The starting design is an antibody Fv that sits against helices and an adjoining loop of its target, the bacterial group 1 truncated hemoglobin GlbN. All structures and binding outcomes here are computed predictions, not measurements.

Target: MVALIALGSHTAFAQGKTEEKQASLYERLGGLAPISVVVSDFIDALVPDAVLNANPAIDAARKRVPAPYLKYHVTALVCQATGGPCQYHGRTMKEAHAHLNITEREWDRMVTIFKEILAKHNVPVKETEELLAIVGSTKADIVVAKSGK

Starting design: VH: EVQLQESGPSLVKPSQTLSLTCSVTGDEVRRGKWSWIRKFPGNKLEYMGYISELGFTIYHPSLKSRISITRDTSKNQYYLQLNSVTTEDTATYYCASGLGEVWGAGTTVTVSS VL: DIVLTQSPATLSVTPGDSVSLSCRASQSVGNNLHWYQQKSHESPRLLIKYANKLQSGIPSRFSGSGSGTDFTLSINSVETEDFGMYFCQQEEYFPITFGGGTKLEIK

Modelled complex:
């Protein structure tokens, strides 16, 4: 399962930002170590999920993509998307998910798992909403429009 | 000026589904967050959940298996559905803008045989 | 869940008195603590957000203070329309929770 979180772009049109010194979402989440723990737990919940694995393309991807590789890349992606110092070098969300035939139901299942993991880690309300907005920005690139099941 | 008004049944039988509608005027349901909150006999308030401007829902963990919050932007309404009710779900139900900015008038729902 | 403990449960005062209502959180909620008023047969009304931000249309005799775990709502010179229930609410962590309320009553 290669899903998930991408940031279309976190580039700040913000150069015109006079916005001041608010801590980045990365900093408010506690930096790389806590982010990596959250991502690790998320991938550990996602990979064995029976609803997602009922999709044959997702199930087959289990054999191609080792869980540690997923954890590394998803951690880098979240780190970058939240304003941290990492650079994500993997494929775009569209490219990484193009062959998986991901439906709305599978998207919703992934989001449900993500919310459960964030709750387990006591991520505050504001940071949860910001993370969900980041995840939501990728939906159009990941979900196949139409007749899933 | 945002105004919210709840509508739905005042009496529901145990094991049935409680369905409420919040009609919103003065703002658009597609923008912002929209909440359901209930007040039990004895003045205890419980934040049931909300739907965000992006359509994500957040629910109270104790209700997560039974609650659904949805919206219809063309009608400028959003909805509460609470399945498998018991007498302990008897309360005054409020819809609210944001996470509690402006509240509706409230509707009292009794769950009884 | 974060428990908000409000004290006193009931506060009896004469109009003109100044009062303070306490809300204590079981763990820090930063400044994400809000105050509501609910008069008899009315809906709750937001008074203060973020511990100390007085909302538009709320009389200046209301003020809020505190951060972390200890919060206070103050009313300078209580007026007859101020009697009713007061609730605090935290919005820092899920689930969002309310305090049990303080009833402000005459006499």
């Amino acid at each position: 399962m290669v899903a998930l979180i991408a940031l279309g772009s976190h580039t700040a049109f913000a150069q015109g930002k006079t916005e001041e010194k608010q801590a980045s979402l990365y900093e408010r989440l506690g930096g790389l170590a806590p982010i990596s723990v959250v991502v690790s737990d998320f991938i550990d919940a996602l990979v064995p999920d029976a609803v997602l694995n009922a999709n044959p393309a997702i199930d087959a991807a289990r054999k191609r993509v080792p869980a540690p590789y997923l954890k590394y890349h998803v951690t880098a992606l979240v780190c970058q998307a939240t304003g941290g110092p990492c650079q994500y070098h993997g494929r775009t969300m569209k490219e990484a998910h193009a062959h998986l035939n991901i439906t709305e139901r599978e998207w919703d299942r992934m989001v449900t798992i993500f919310k459960e993991i964030l709750a387990k880690h006591n991520v505050p309300v504001k940071e949860t909403e910001e993370l969900l907005a980041i995840v939501g920005s990728t939906k159009a690139d990941i979900v196949v429009a139409k007749s899933g099941k | 000026e945002v105004q919210l008004q709840e509508s739905g049944p005042s009496l529901v039988k145990p094991s049935q589904t409680l369905s409420l509608t919040c009609s919103v005027t003065g703002d658009e349901v597609r923008r912002g967050k929209w909440s359901w909150i209930r007040k039990f006999p004895g003045n205890k308030l419980e934040y049931m959940g909300y739907i965000s401007e992006l359509g994500f829902t957040i629910y109270h963990p104790s209700l997560k298996s039974r609650i659904s919050i949805t919206r219809d932007t063309s009608k400028n309404q959003y909805y509460l559905q609470l399945n498998s009710v018991t007498t302990e779900d008897t309360a005054t139900y409020y819809c609210a803008s944001g996470l509690g900015e402006v509240w509706g008038a409230g509707t009292t729902v009794t769950v009884s045989s | 869940d974060i428990v908000l403990t409000q004290s006193p449960a009931t506060l009896s005062v004469t109009p003109g008195d100044s009062v303070s209502l306490s809300c204590r959180a079981s763990q820090s909620v930063g400044n994400n603590l809000h105050w509501y008023q609910q008069k008899s047969h009315e809906s709750p009304r937001l008074l203060i957000k973020y511990a100390n931000k007085l909302q538009s249309g709320i009389p200046s005799r209301f003020s809020g203070s505190g951060s972390g775990t200890d919060f206070t709502l103050s009313i300078n010179s209580v007026e007859t329309e101020d009697f009713g229930m007061y609730f605090c609410q935290q919005e820092e962590y899920f689930p969002i929770t309310f305090g049990g309320g303080t009833k402000l009553e005459i006499k």

Numbering is sequential along each chain. Antibody residues are marked heavy or light, and all others belong to the target.

Heavy K33 forms a salt bridge with E129, and heavy Y50 hydrogen bonds to it. Heavy L54 rests on A133, while heavy F56 covers V111, L132 and G136. Heavy T57 makes a backbone hydrogen bond to K115, and heavy K64 pairs with E116. Light E92 bonds backbone to backbone with V125, light Y93 lies against N122 and P124, and light F94 meets V125 and T128. Each trial alters the parent, the best design so far.

## Trial 1: light 93

What does light Y93A do in CDR-L3?

Predicted binding is greatly reduced. The tyrosine lies against N122 and P124, whereas alanine only grazes V125. Heavy Y50 gains packing against E129, but this apparently cannot replace a ring on the target's loop.

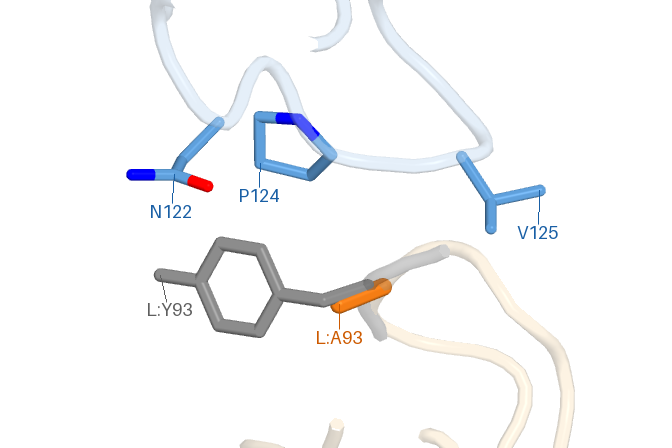
Light Y93A near N122, P124 and V125, with the old side chain gray, the new one orange and target residues blue. Only one of the repeated predictions is pictured each time, with dashes for its possible hydrogen bonds; some don't hold up in repeat predictions, and the text doesn't count them.

## Trial 2: heavy 56

How does heavy F56Y fare in CDR-H2?

It ranks far lower. Phenylalanine covers V111, L132 and G136, while the tyrosine variant cannot be placed reliably. This nonpolar patch may offer an added hydroxyl no partner to replace water.

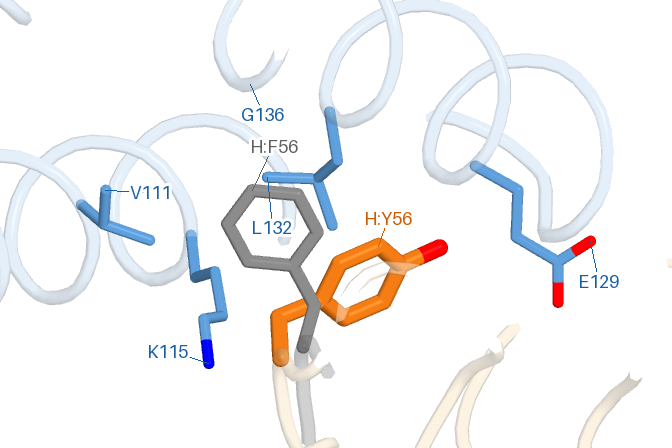
Heavy F56Y laid onto the parent's pose, beside V111, L132 and G136.

## Trial 3: heavy 58

What follows from heavy I58V, in the same loop?

The calculation strongly disfavors it. Isoleucine brushes K115, T128 and L132, and valine, one carbon smaller, reaches only K115. A gap may open, though such faint contacts hardly explain so large an effect.

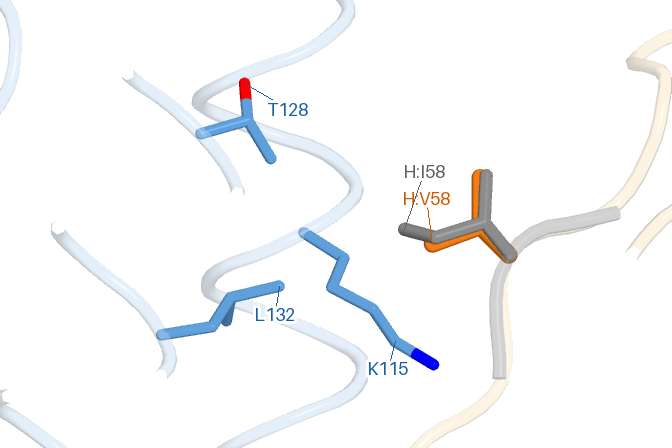
Heavy I58V with K115, T128 and L132.

## Trial 4: four aromatic positions

What happens with heavy Y50S + heavy F56V + light Y93D + light F94W?

This is expected to be a much weaker binder. The original rings hydrogen bond to E129 and pack around L132, P124 and V125, but the variant has no dependable pose. Losing three rings is a plausible cause, although no single change can be blamed.

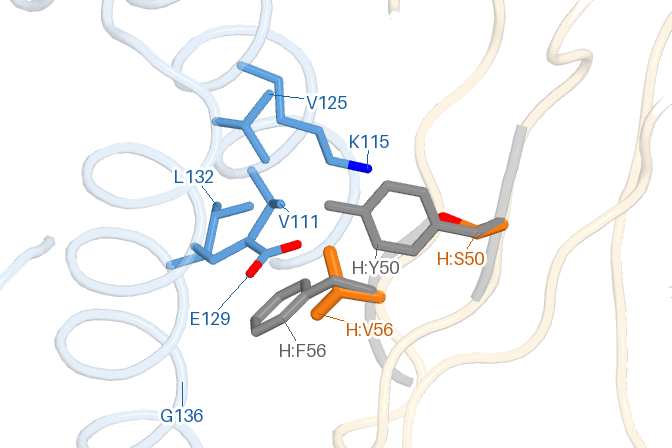
Heavy F56V + heavy Y50S laid onto the parent's pose, near V111, E129 and L132.

## Trial 5: light 94

How does the design respond to light F94S in CDR-L3?

Predicted binding falls sharply. Phenylalanine sits against V125 and T128, and with serine the antibody's placement becomes uncertain. A small polar side chain probably leaves that surface uncovered.

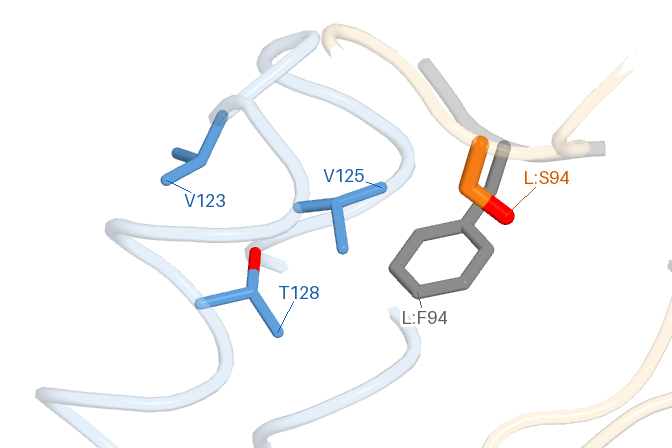
Light F94S near V123, V125 and T128.

## Trial 6: CDR-H2 and CDR-L3

Where does heavy Y50F + heavy I58F + light E91A + light I96A rank?

It ranks far below the parent. Heavy F50 packs against E129 without the former hydrogen bond, and heavy F58 now presses on T128, E129 and L132. Light A91 still skims V125, but light A96 loses touch with it.

The pose shifts: light E92 gains P124, light F94 leaves T128, and heavy E53 approaches E129. The missing hydrogen bond and the neighboring negative charges may outweigh the added packing.

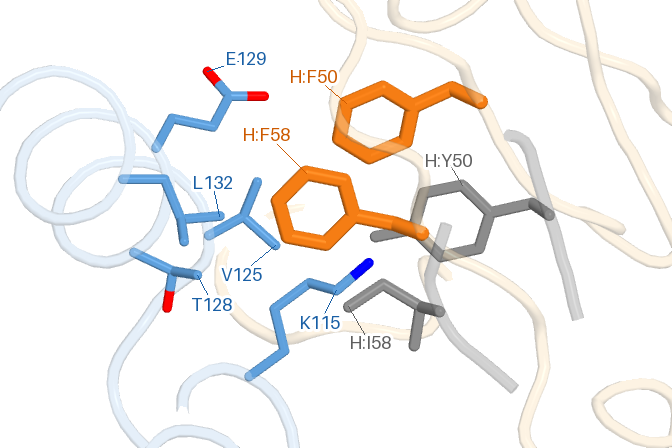
Heavy I58F + heavy Y50F beside T128, E129 and L132.

## Trial 7: light 93

What is the effect of light Y93W?

It is heavily disfavored by the calculation. Tyrosine's fit against N122 and P124 gives way to an uncertain pose. Being aromatic seems insufficient here, and the larger double ring may not suit the loop's shape.

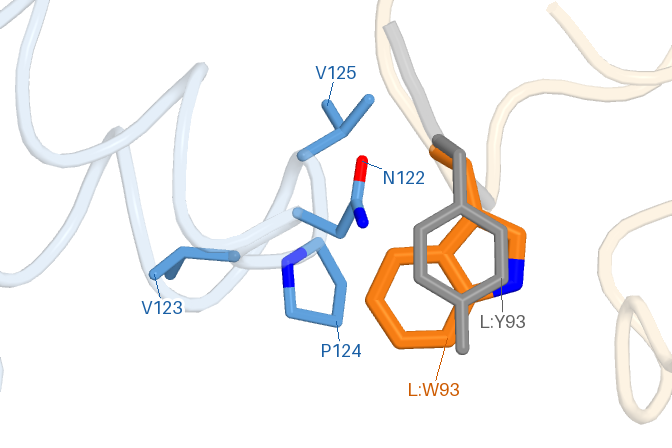
Light Y93W laid onto the parent's pose, alongside N122 through V125.

## Trial 8: light 92

What does light E92Q do in CDR-L3?

Predicted binding is improved, and this design becomes the parent. Both residues make the same backbone hydrogen bond with V125, so the contacts do not explain the gain. A neutral amide may be easier to bring against the target than a negative charge.

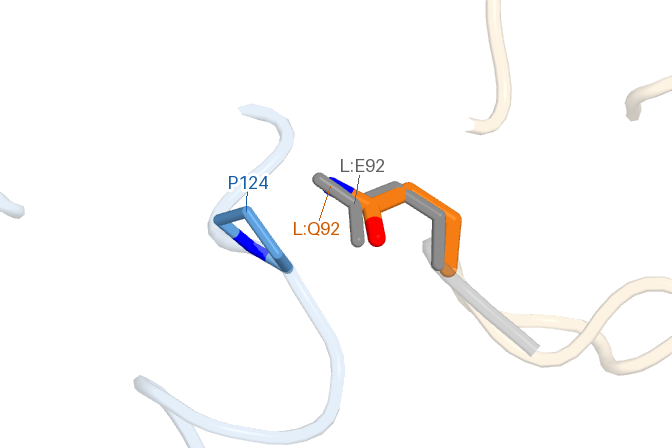
Light E92Q beside P124.

## Trial 9: CDR-H1 and CDR-L3

How does heavy R30K + heavy G32N + light Q92E + light F94L compare?

It ranks much lower. Neither heavy position has a lasting target contact before or after. Light E92 keeps the backbone bond but undoes the previous trial's change, and light L94 holds V125 without T128. Heavy F56 also trades V111 and G136 for E129. Both the restored charge and the lost packing could contribute.

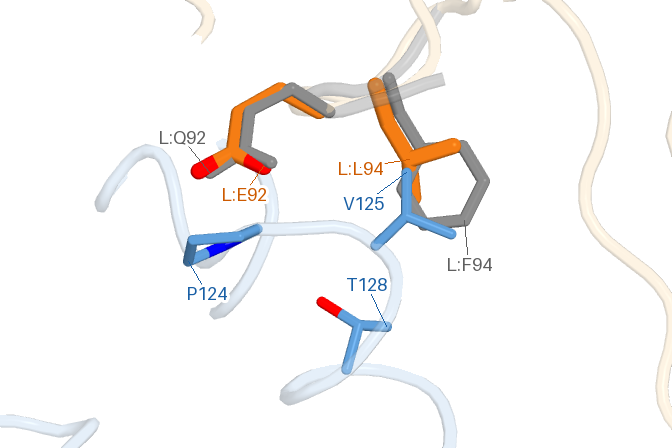
Light F94L + light Q92E near P124, V125 and T128.

## Trial 10: light 91 and 94

What comes of light E91R + light F94Y?

The variant is expected to be a stronger binder, and both changes carry forward. Light 91 still grazes V125, and the ring at light 94 still covers V125 and T128. Reversing the charge may suit the neighborhood of acidic E129, but its effect cannot be separated from that of the new hydroxyl.

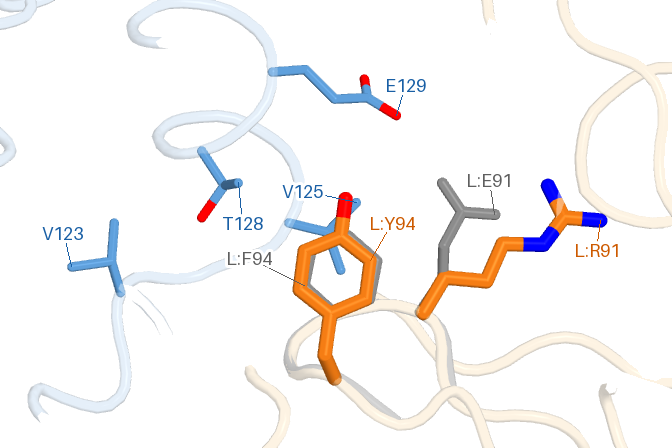
Light F94Y + light E91R with V125, T128 and E129.

## Trial 11: heavy 56 and CDR-L3

What about heavy F56W + light Q92D + light Y93W + light Y94R?

Predicted binding is greatly reduced. In the parent these positions engage the L132 patch and the surface around V125, but the variant's pose is too uncertain to assign contacts. Light Y93W is already disfavored alone, and the other changes add bulk or charge that may compound the problem.

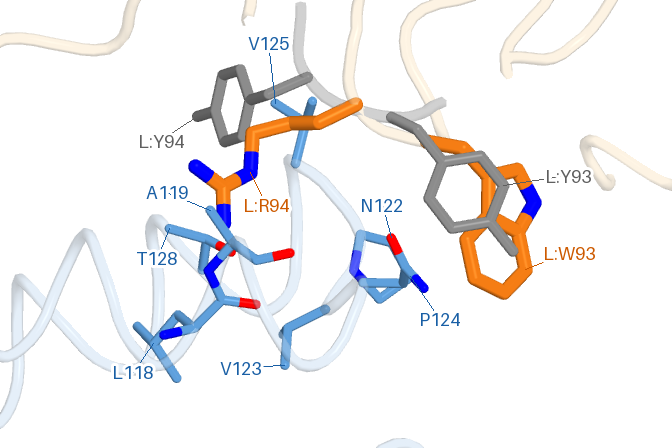
Light Y94R + light Y93W near N122, P124, V125 and T128.

## Trial 12: light 94

How does light Y94R fare alone?

It ranks lower. Where tyrosine covers V125 and T128, arginine instead hydrogen bonds to the K115 backbone and leans on A119. Heavy Y50 also gains packing on E129. These new contacts appear to be worth less than those of the ring.

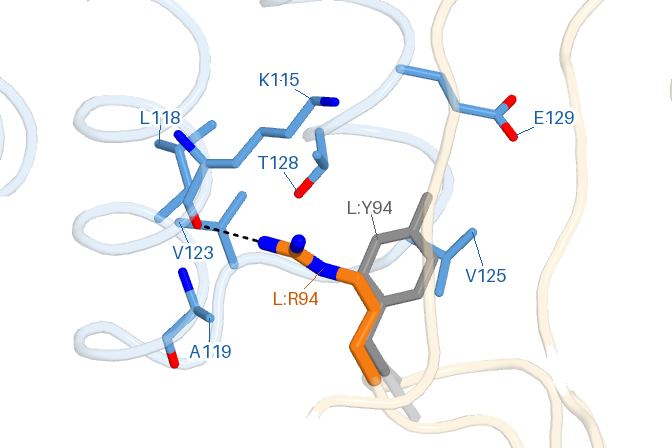
Light Y94R among K115, A119, V125 and T128.

## Trial 13: light 55

What does light Q55E do in CDR-L2?

Predicted binding is essentially unchanged, and the parent stays. Neither residue makes steady contact with the target, which probably explains why the added charge matters little.

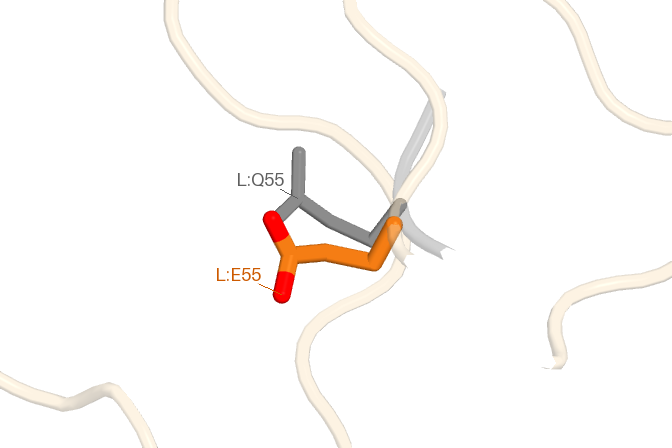
Light Q55E, with no target residue close enough to draw.

## Trial 14: light 93 and 94

What happens with light Y93G + light Y94F?

The calculation strongly disfavors the pair. The tyrosines span N122, P124, V125 and T128, and without them no reliable pose emerges. Since phenylalanine serves at light 94 in the starting design, the likelier cause is glycine, which removes a ring and loosens the backbone.

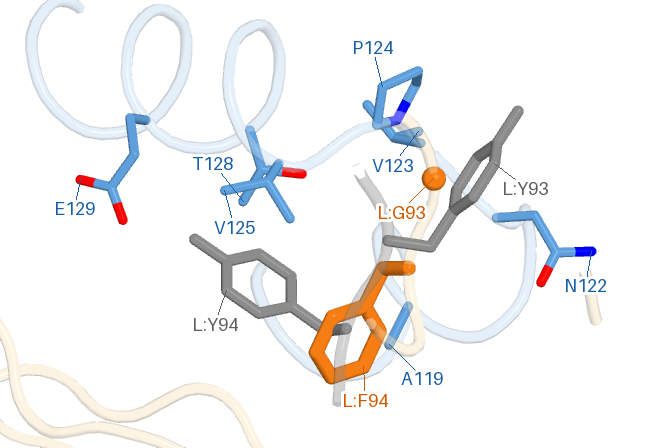
Light Y94F + light Y93G beside N122, P124, V125 and T128.

## Trial 15: light 93

How does light Y93A behave in the current parent?

Again it ranks far lower. Packing against N122 and P124 shrinks to a faint touch on V125, while heavy Y50 settles against E129. The neighboring changes adopted since trial 1 do not seem to lessen the need for this tyrosine.

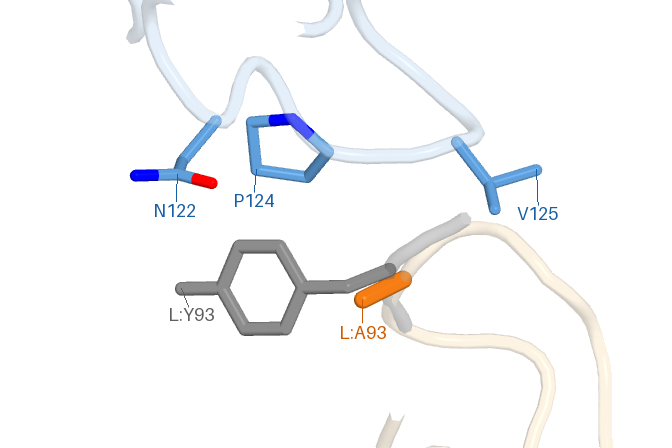
Light Y93A with N122, P124 and V125.

## Trial 16: light 55 and 94

Where does light Q55E + light Y94L stand?

It is expected to be a weaker binder. Light 55 remains out of contact, and leucine keeps both V125 and T128, but heavy K33 loses its packing against E129. Because light Q55E alone is about neutral, leucine is probably responsible, perhaps fitting less well than a flat ring.

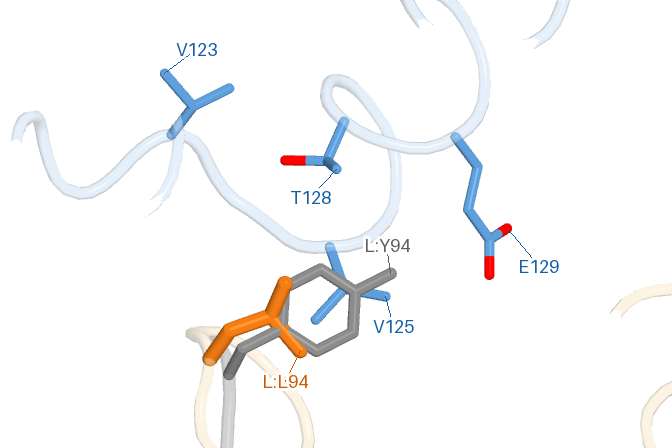
Light Y94L near V125, T128 and E129.

## Trial 17: CDR-H1 and CDR-H3

What follows from heavy R30T + heavy K33R + heavy L99F + heavy E101D?

The set is favored by the calculation and is kept. Heavy R33 preserves lysine's packing and salt bridge with E129, and heavy F99 rests against V125, which leucine only brushes. Heavy 30 and 101 have no steady target contact either way. Fuller coverage of V125 is a plausible reason, though no change is tested alone.

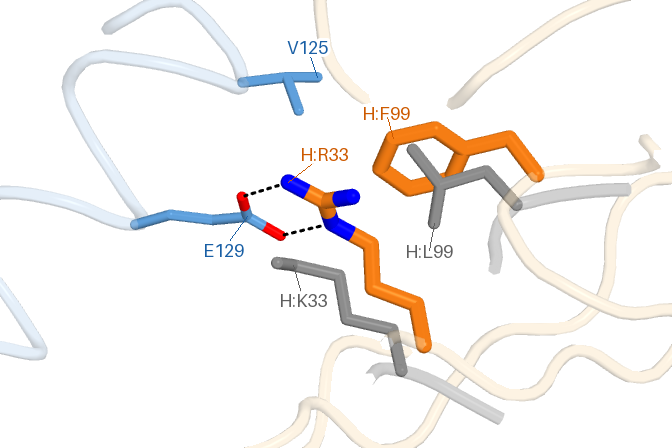
Heavy K33R + heavy L99F beside V125 and E129.

## The resulting design

Which design ranks highest overall?

The design from trial 17 does, far above the start. It carries heavy R30T + K33R + L99F + E101D and light E91R + E92Q + F94Y.

Final design: VH: EVQLQESGPSLVKPSQTLSLTCSVTGDEVTRGRWSWIRKFPGNKLEYMGYISELGFTIYHPSLKSRISITRDTSKNQYYLQLNSVTTEDTATYYCASGFGDVWGAGTTVTVSS VL: DIVLTQSPATLSVTPGDSVSLSCRASQSVGNNLHWYQQKSHESPRLLIKYANKLQSGIPSRFSGSGSGTDFTLSINSVETEDFGMYFCQQRQYYPITFGGGTKLEIK

Its interface is predicted with confidence and retains most starting contacts. Heavy Y50 now also packs against E129, heavy F56 lies on E129 and L132, and light Y93 rests on P124 alone.

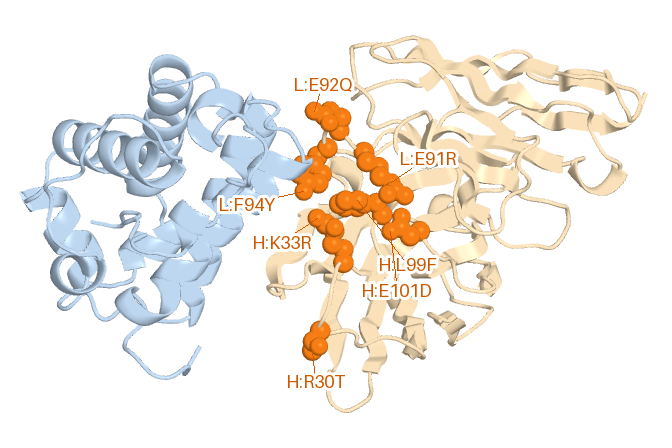
The final complex, with the target pale blue, the binder pale orange and side chains that differ from the start as orange spheres.

What does this target want from a binder?

The predictions favor rings over P124, V125 and T128: tyrosine at light 93, tyrosine or phenylalanine at light 94, and possibly phenylalanine at heavy 99. At light 92, whose backbone bonds to V125, they prefer neutral glutamine to glutamate.

Along the helices, the higher-ranking designs meet E129 with a positive side chain at heavy 33 and a tyrosine hydroxyl at heavy 50. They keep nonpolar heavy L54, F56 and I58 around L132 and A133, along with the links from heavy T57 to K115 and heavy K64 to E116.

The calculations argue against shrinking or enlarging light Y93, putting serine, arginine or probably leucine at light 94, adding a hydroxyl to heavy F56, or shortening heavy I58.